# Recognition of a BLUF domain by a helical minibinder

A binder that covers a mixed surface must bury nonpolar side chains while compensating the polar groups it deprives of water. This site on a BLUF domain-containing protein from Hyphomonas poses that problem: its strands, loops and helix place aliphatic and aromatic groups beside hydroxyls, amides and charges. All structures and binding changes described here are computational predictions, not observations.

Target sequence: MFRLIYVSTAKFGLAETDLSNILEEATTANAQRGITGALLFNGLNFLQLLEGEQRDVRETYQRIVRDPRHTSVVTILQEDADERVFPDWSMQLKARPSTANPDFGDGTDFSDVTGRGMPEHLSRIFGNFDTLKG

Starting binder, 79 residues: MSEREEHKKRLEELKEKLKNALKNFPYDEEEFEELLEEIEELLKKVPKNDDLARQVRFLYEFTKSMYDDFIEWKYKKNQ

Folding the sequences together gives this model.
């Protein structure tokens, strides 16, 4: 099992329909490739965890890096892992409301993601992102 | 090369430095502190209304959050 985490900056003017499309595309593609994970959006920036077979995760990440809906992609973590953190999620999007997407997401914190049982080093990365304002 | 293109190139360099700084745990404090200074220096140069400022500011804030958390972990471990 391979795991990758990255952060990025959403394109200026990202619309609510962009978020819906990202989630739909990720869910479909990830299911076909056995990739699971979570995508967090704080109104300005993304954090995403991807887990699955190394080749599949790396190929998916290359497509993500070229996606015009964000820029400034930074790889935060790459590791081998024994178990999935999100075995039941092809992709779950958690978004805070913003002026650009006021009605998308649940409008709260990322506790559904950060509250899952996960290795401490992962929960720290998610928590560090969660402290940032969008 | 325009000044803006120079700033974009610098941003890419700093992103690579962050990736490398995070590669091995425990992190190198001096490397992280130097990185934070370099990012802050770039932020001062980029025009405030430029989209690059948004990207540089995020890089700073995320790097700072990772560093502060690591420092807290390190000193808590030594207690």

Each mutant is made from, and compared with, the best design so far, called the parent sequence. Mutations are always in the binder.

## 1. F62Y+M66L

In binder helix 3, Phe62 lies against target Val7, Ile76, Phe129 and Leu132, while Met66 meets target Asn128. The mutant is predicted to be a far weaker binder than the parent sequence. It cannot be placed reliably on the target. A hydroxyl in nonpolar surroundings may be costly, but the branched leucine could also contribute.

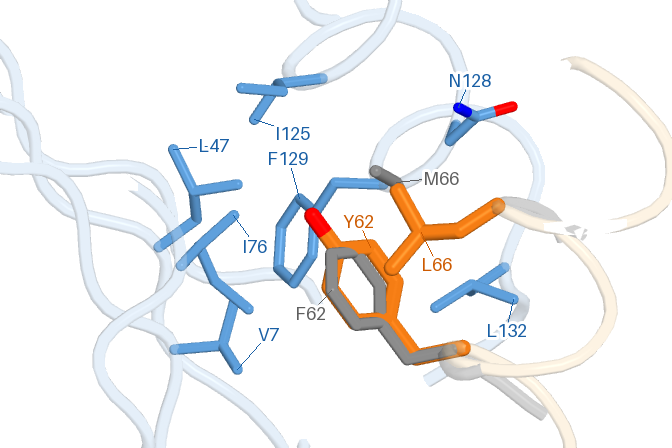
F62Y+M66L near target Val7, Ile76, Asn128 and Phe129, with old side chains gray, new ones orange and target residues blue. In every panel, a dashed line is a polar contact in that particular model; the description keeps to bonds found in a majority of the models.

## 2. F58T+F62I

Binder Phe58 contacts target Val7, Asn45, Phe129 and Leu132, overlapping the patch under binder Phe62. The computed effect of replacing both is strongly unfavorable. No dependable binding geometry emerges, probably because the smaller, β-branched side chains cannot cover the same surface.

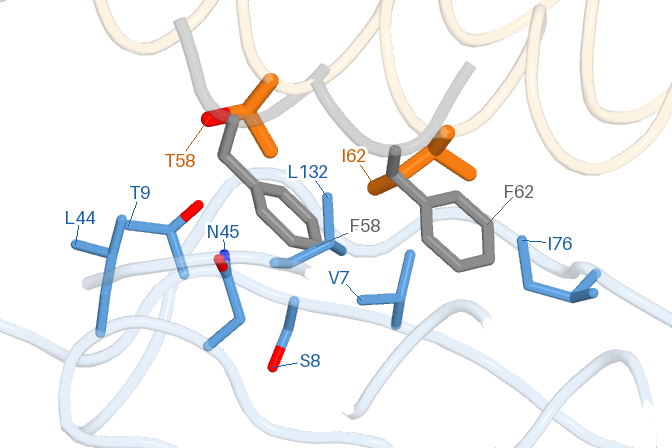
F58T+F62I with target Val7, Asn45, Ile76 and Leu132.

## 3. K19E+K76R

Lys19, in binder helix 1, rests on target Thr75; binder Lys76 has no steady partner. Relative to the parent sequence, the pair strengthens the predicted association, and both mutations are carried forward. Glu19 contacts target Val74 and Thr75 and hydrogen-bonds to the Thr75 backbone, while Arg76 makes no lasting contact. A carboxylate can accept a bond from a backbone NH, as lysine cannot, which is a plausible reason, although the mutations are not separated.

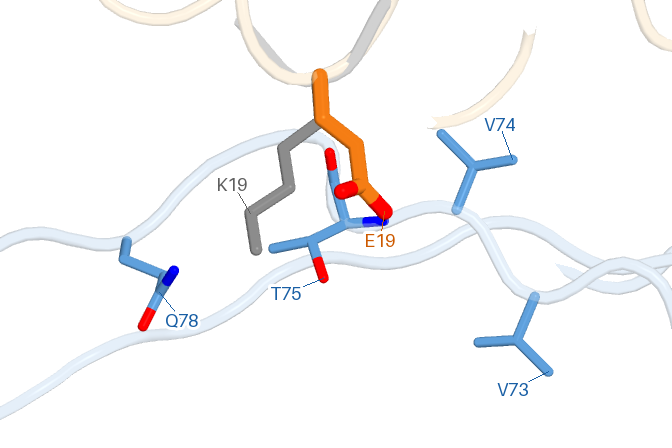
K19E beside target Val74 and Thr75.

## 4. R54Y+E61M

Binder Arg54 hydrogen-bonds to the backbone of target Ala10 and lies against Phe12; binder Glu61 grazes target Leu132. The modelled interaction loses much of its strength. Met61 settles against Leu132, but Tyr54 disengages. The added nonpolar contact seems unable to repay the loss of the original charged side chains.

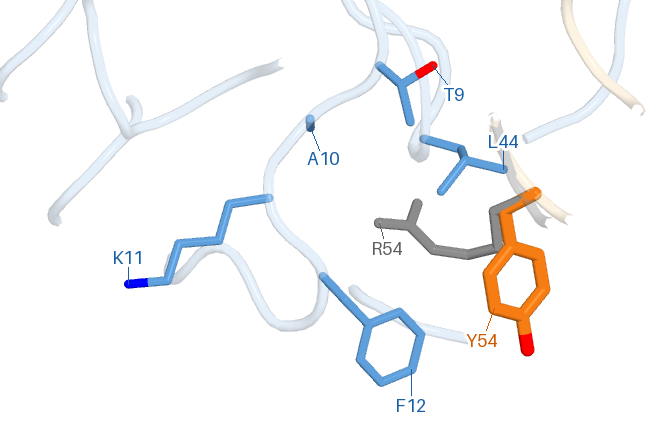
R54Y near target Ala10 and Phe12.

## 5. E19D

This mutation shortens binder Glu19, partner of the target Thr75 backbone, by one methylene. It produces much looser predicted binding. The binder shifts, and Asp19 instead meets target Leu77 and the Gln78 backbone. Binder Lys15, Leu22 and Arg54 lose their respective contacts with target Ser72, Ile76 and Ala10. Since charge is conserved, reach appears to be decisive.

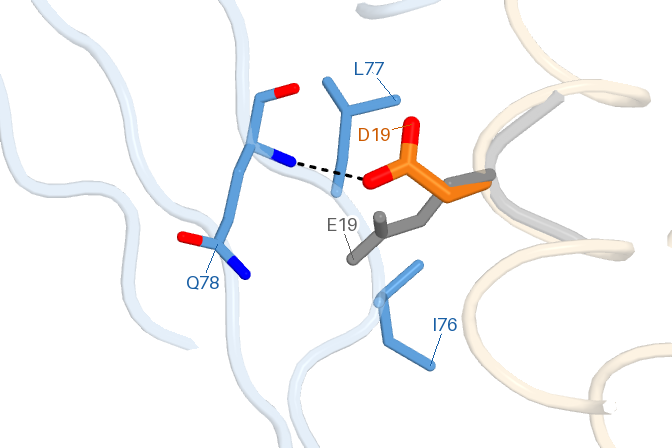
E19D near target Leu77 and Gln78, with the old binder laid onto the new pose.

## 6. E19K+Q55E

Binder Glu19, bonded to target Thr75, reverts to lysine, and binder Gln55, against target Thr9, Thr71 and Ser72, becomes an acid. The complex is expected to form far less readily. Glu55 keeps those neighbors, whereas Lys19 touches Thr75 without the backbone bond. That loss is the likelier cause, though the new charge at 55 may add to it.

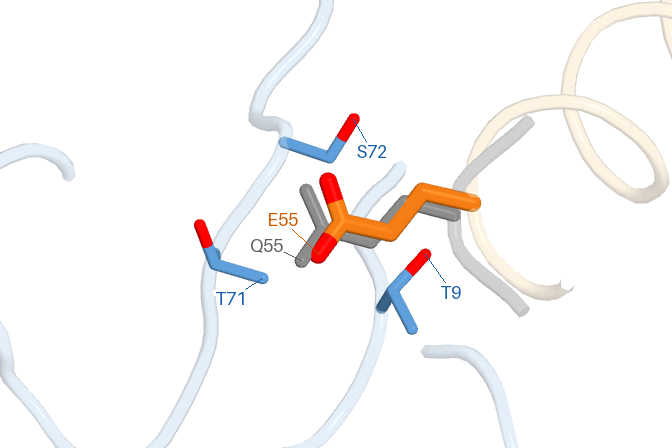
Q55E among target Thr9, Thr71 and Ser72.

## 7. E61R+D69A

Binder Glu61 skims target Leu132; binder Asp69 makes a salt bridge and a backbone hydrogen bond with target Arg124 and contacts Asn128. The mutant is a much weaker binder in the prediction. Ala69 loses Arg124, Arg61 stays peripheral, and binder Phe58 and Phe62 both leave target Phe129. The salt bridge may help seat helix 3, although the charge reversal at 61 could also disturb it.

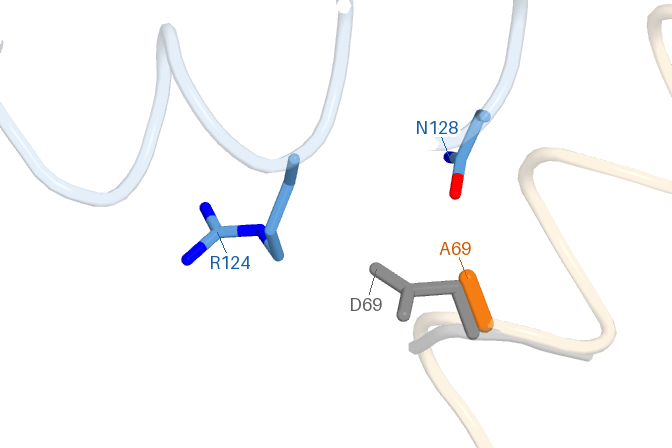
D69A opposite target Arg124 and Asn128.

## 8. L22A+R54K

Binder Leu22 covers target Ile76, and binder Arg54 engages target Ala10 and Phe12. The pair has essentially no computed effect, and the parent sequence is retained. Both new side chains make only faint contact, while binder Phe25 and Phe62 gain target Arg124 and Asn128, respectively. These gains may compensate, or a positive charge at 54 may matter more than its hydrogen bond.

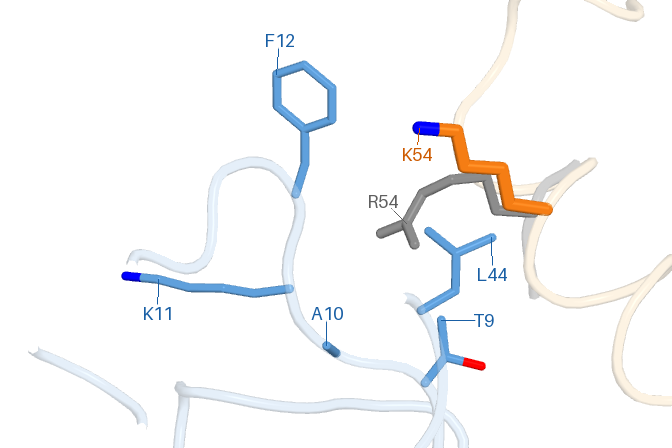
R54K near target Ala10 and Phe12.

## 9. Q55T

Binder Gln55 spans target Thr9, Thr71 and Ser72. Threonine weakens the predicted association. It retains only Ser72, and a new bond from binder Lys15 to the target Val73 backbone does not make up the difference. The position seems to need a longer side chain.

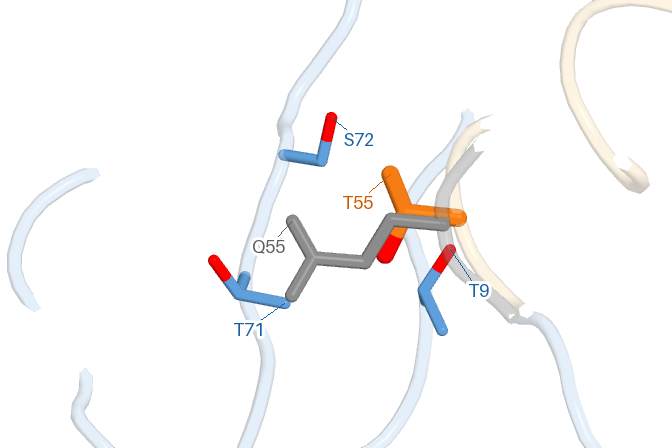
Q55T with target Thr9, Thr71 and Ser72.

## 10. Q55E+M66R

Binder Gln55 sits by target Thr9, Thr71 and Ser72, and binder Met66 by target Asn128. The modelled interaction loses strength against the parent sequence. Glu55 hydrogen-bonds to Ser72 and Arg66 to Asn128, but binder Ser65 loses its bonds and binder Phe62 leaves target Phe129. The new polar contacts apparently come at the expense of the surrounding fit.

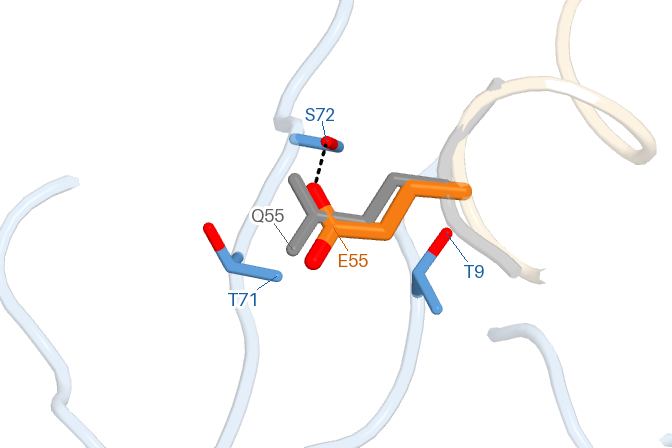
Q55E beside target Thr9, Thr71 and Ser72.

## 11. L11H

Leu11, in binder helix 1, only brushes the target loop residue Ser72. Histidine produces tighter predicted binding and joins the parent sequence. His11 hydrogen-bonds to Ser72, so the gain probably comes from giving a polar residue a partner that leucine cannot supply.

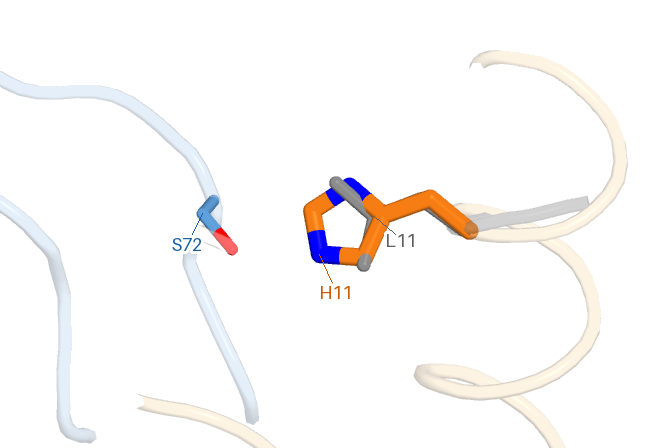
L11H next to target Ser72.

## 12. E19V+R76Q

Binder Glu19 holds the target Thr75 backbone, while binder Arg76 lies near the like charge of target Arg124. With both replaced, the complex is predicted to form much less readily. Val19 scarcely reaches the strand, and Gln76 has no stable partner. Any relief of repulsion seems outweighed by the lost hydrogen bond.

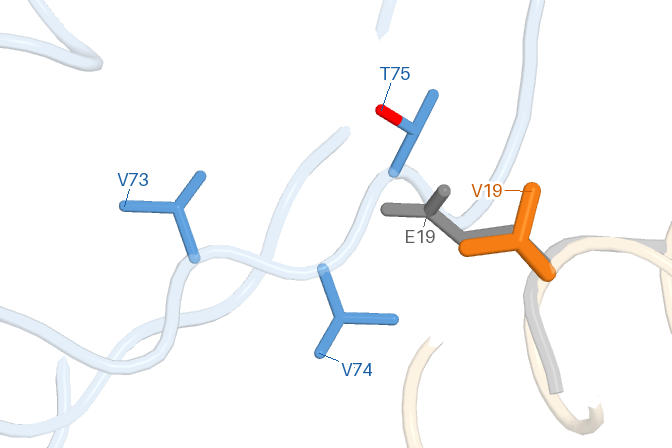
E19V beside target Val73, Val74 and Thr75.

## 13. L22F+S65A

Binder Leu22 contacts target Ile76; binder Ser65 hydrogen-bonds to target Thr131 and the Asn128 backbone. The mutant is predicted to be a stronger binder and becomes the parent sequence. Phe22 stays on Ile76, Ala65 gives up the bonds, and binder Met66 gains target Ile125. Better nonpolar burial may outweigh bonds that barely repay their desolvation, but neither mutation can be credited alone.

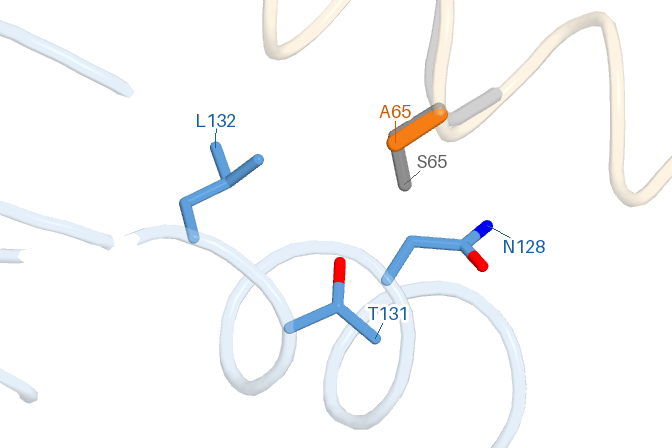
S65A facing target Asn128, Thr131 and Leu132.

## 14. A65M+M66Q

Binder Ala65 lightly touches target Asn128, Thr131 and Leu132, and binder Met66 lies on target Ile125 and Asn128. The computed effect is unfavorable. Met65 makes fuller contact and Gln66 bonds to Asn128, but position 66 loses Ile125 and binder Trp73 leaves target Arg124. Either bulk at 65 or polarity at 66 could be responsible.

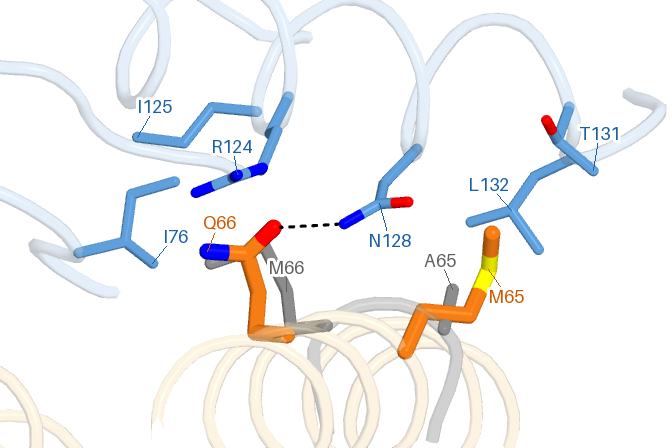
A65M+M66Q with target Arg124, Ile125, Asn128, Thr131 and Leu132.

## 15. K15S+F22S

Binder Lys15 lies along target Ser72 and Val74, and binder Phe22 covers target Ile76. The two serines greatly weaken the predicted association. Both hardly reach the target, and binder Glu19 loses its backbone bond. Trimming both flanking side chains probably removes the support that positions the glutamate.

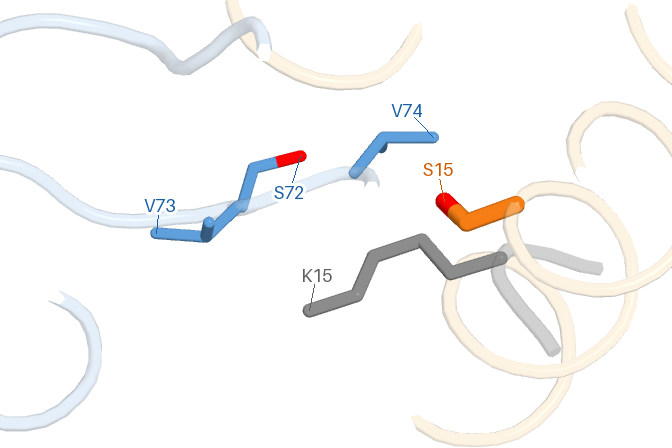
K15S near target Ser72, Val73 and Val74.

## 16. K15M+Q55E

Binder Lys15 and Gln55 converge on target Ser72. The modelled interaction keeps about the same strength, and the parent sequence stands. Met15 preserves the contacts with target Ser72 and Val74, suggesting that length matters more than charge here. Glu55 gains a bond to Ser72 as binder His11 loses its own, perhaps an even exchange.

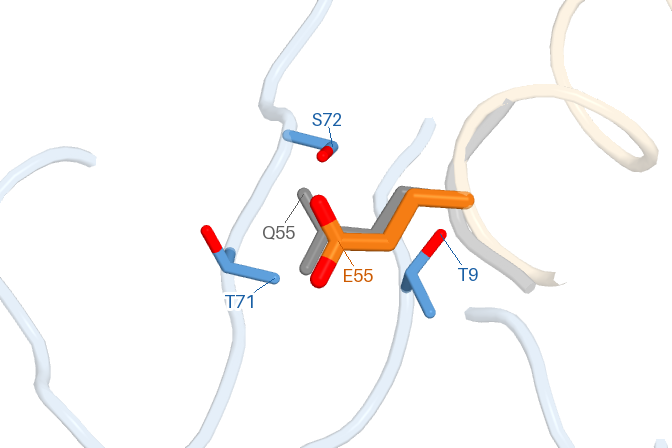
Q55E with target Thr9, Thr71 and Ser72.

## 17. F62N

Binder Phe62 occupies the patch formed by target Val7, Ile76, Phe129 and Leu132. Asparagine produces looser computed binding. It reaches only Val7 and Leu132, and binder Met66 trades its former partners for Ile76. A small amide is presumably a poor cover for this hydrophobic surface.

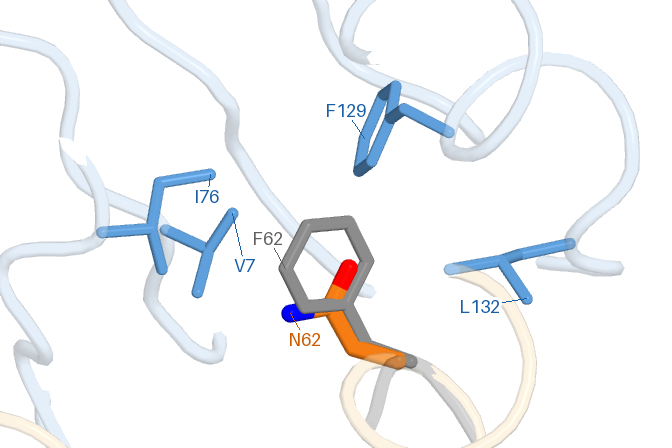
F62N among target Val7, Ile76, Phe129 and Leu132.

## 18. E19T+F58H

Binder Glu19 bonds to target Thr75, and binder Phe58 meets target Val7, Asn45, Phe129 and Leu132. The mutant complex is expected to form less readily. Thr19 lacks the backbone bond, while His58 hydrogen-bonds to Asn45 but abandons the nonpolar neighbors. Both losses plausibly contribute.

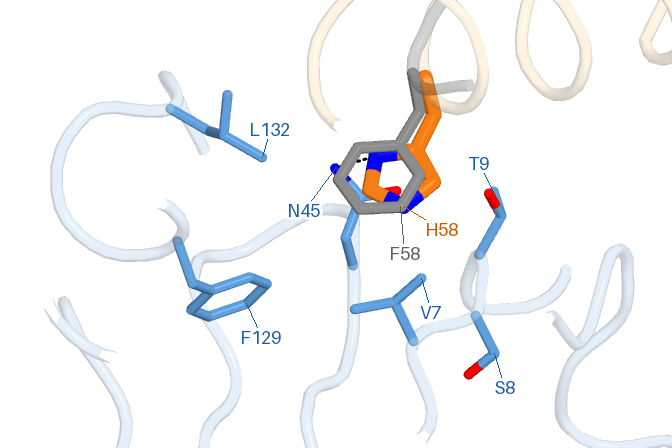
F58H with target Val7, Asn45, Phe129 and Leu132.

## 19. R54D+M66S

Binder Arg54 bonds to the target Ala10 backbone, and binder Met66 contacts target Ile125 and Asn128. The mutant is a weaker predicted binder than the parent sequence. Asp54 merely skims target Thr9 and Leu44, and Ser66 grazes Asn128. Lost reach at both positions, perhaps with the charge reversal, is the likely reason.

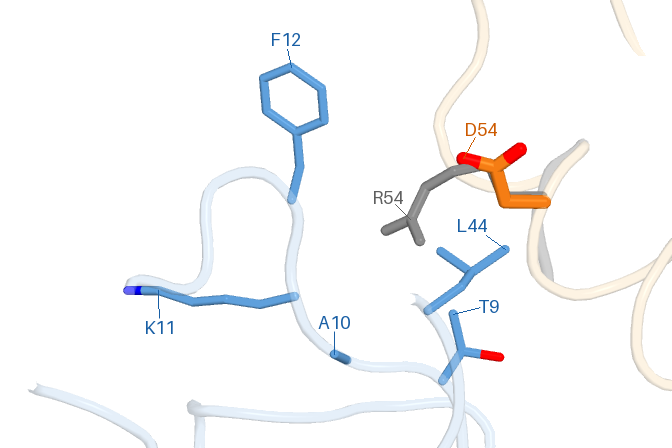
R54D near target Thr9, Ala10, Phe12 and Leu44.

## What the target asks of a binder

The best design carries L11H+K19E+L22F+S65A+K76R. Its interface is modelled with confidence, and it is predicted to bind far better than the starting design.

Final sequence: MSEREEHKKRHEELKEKLENAFKNFPYDEEEFEELLEEIEELLKKVPKNDDLARQVRFLYEFTKAMYDDFIEWKYRKNQ

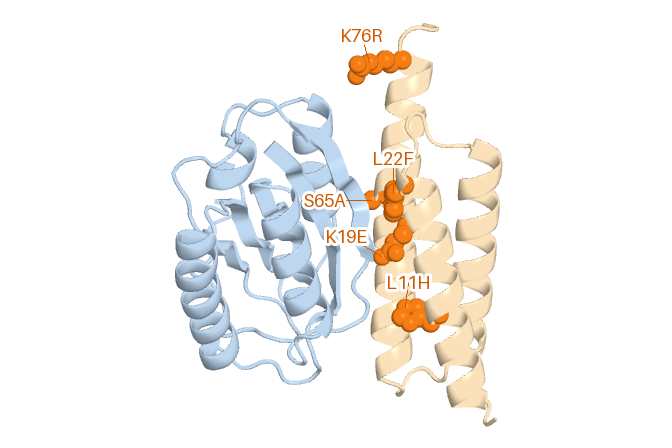
The final complex, with the target pale blue, the binder pale orange and side chains that differ from the start as orange spheres.

The predictions favor a hydrophobic center, with binder Phe58 and Phe62 over target Val7, Ile76, Phe129 and Leu132, and flexible, nonpolar Met66 alongside. On binder helix 1 they favor a glutamate at 19, long enough to reach the target Thr75 backbone, flanked by a long side chain at 15 and by Phe22, whose benefit is seen only together with Ala65.

Around this center, the favored design pairs binder His11 with target Ser72, extends binder Gln55 to target Thr9 and Thr71, keeps a long cation at binder position 54, and sets binder Asp69 and Trp73 against target Arg124. The changes to avoid are smaller or more polar replacements for the central rings, a shorter side chain at 19 or 55, and probably loss of the salt bridge. An added hydrogen bond is favored only when the existing nonpolar contacts survive it.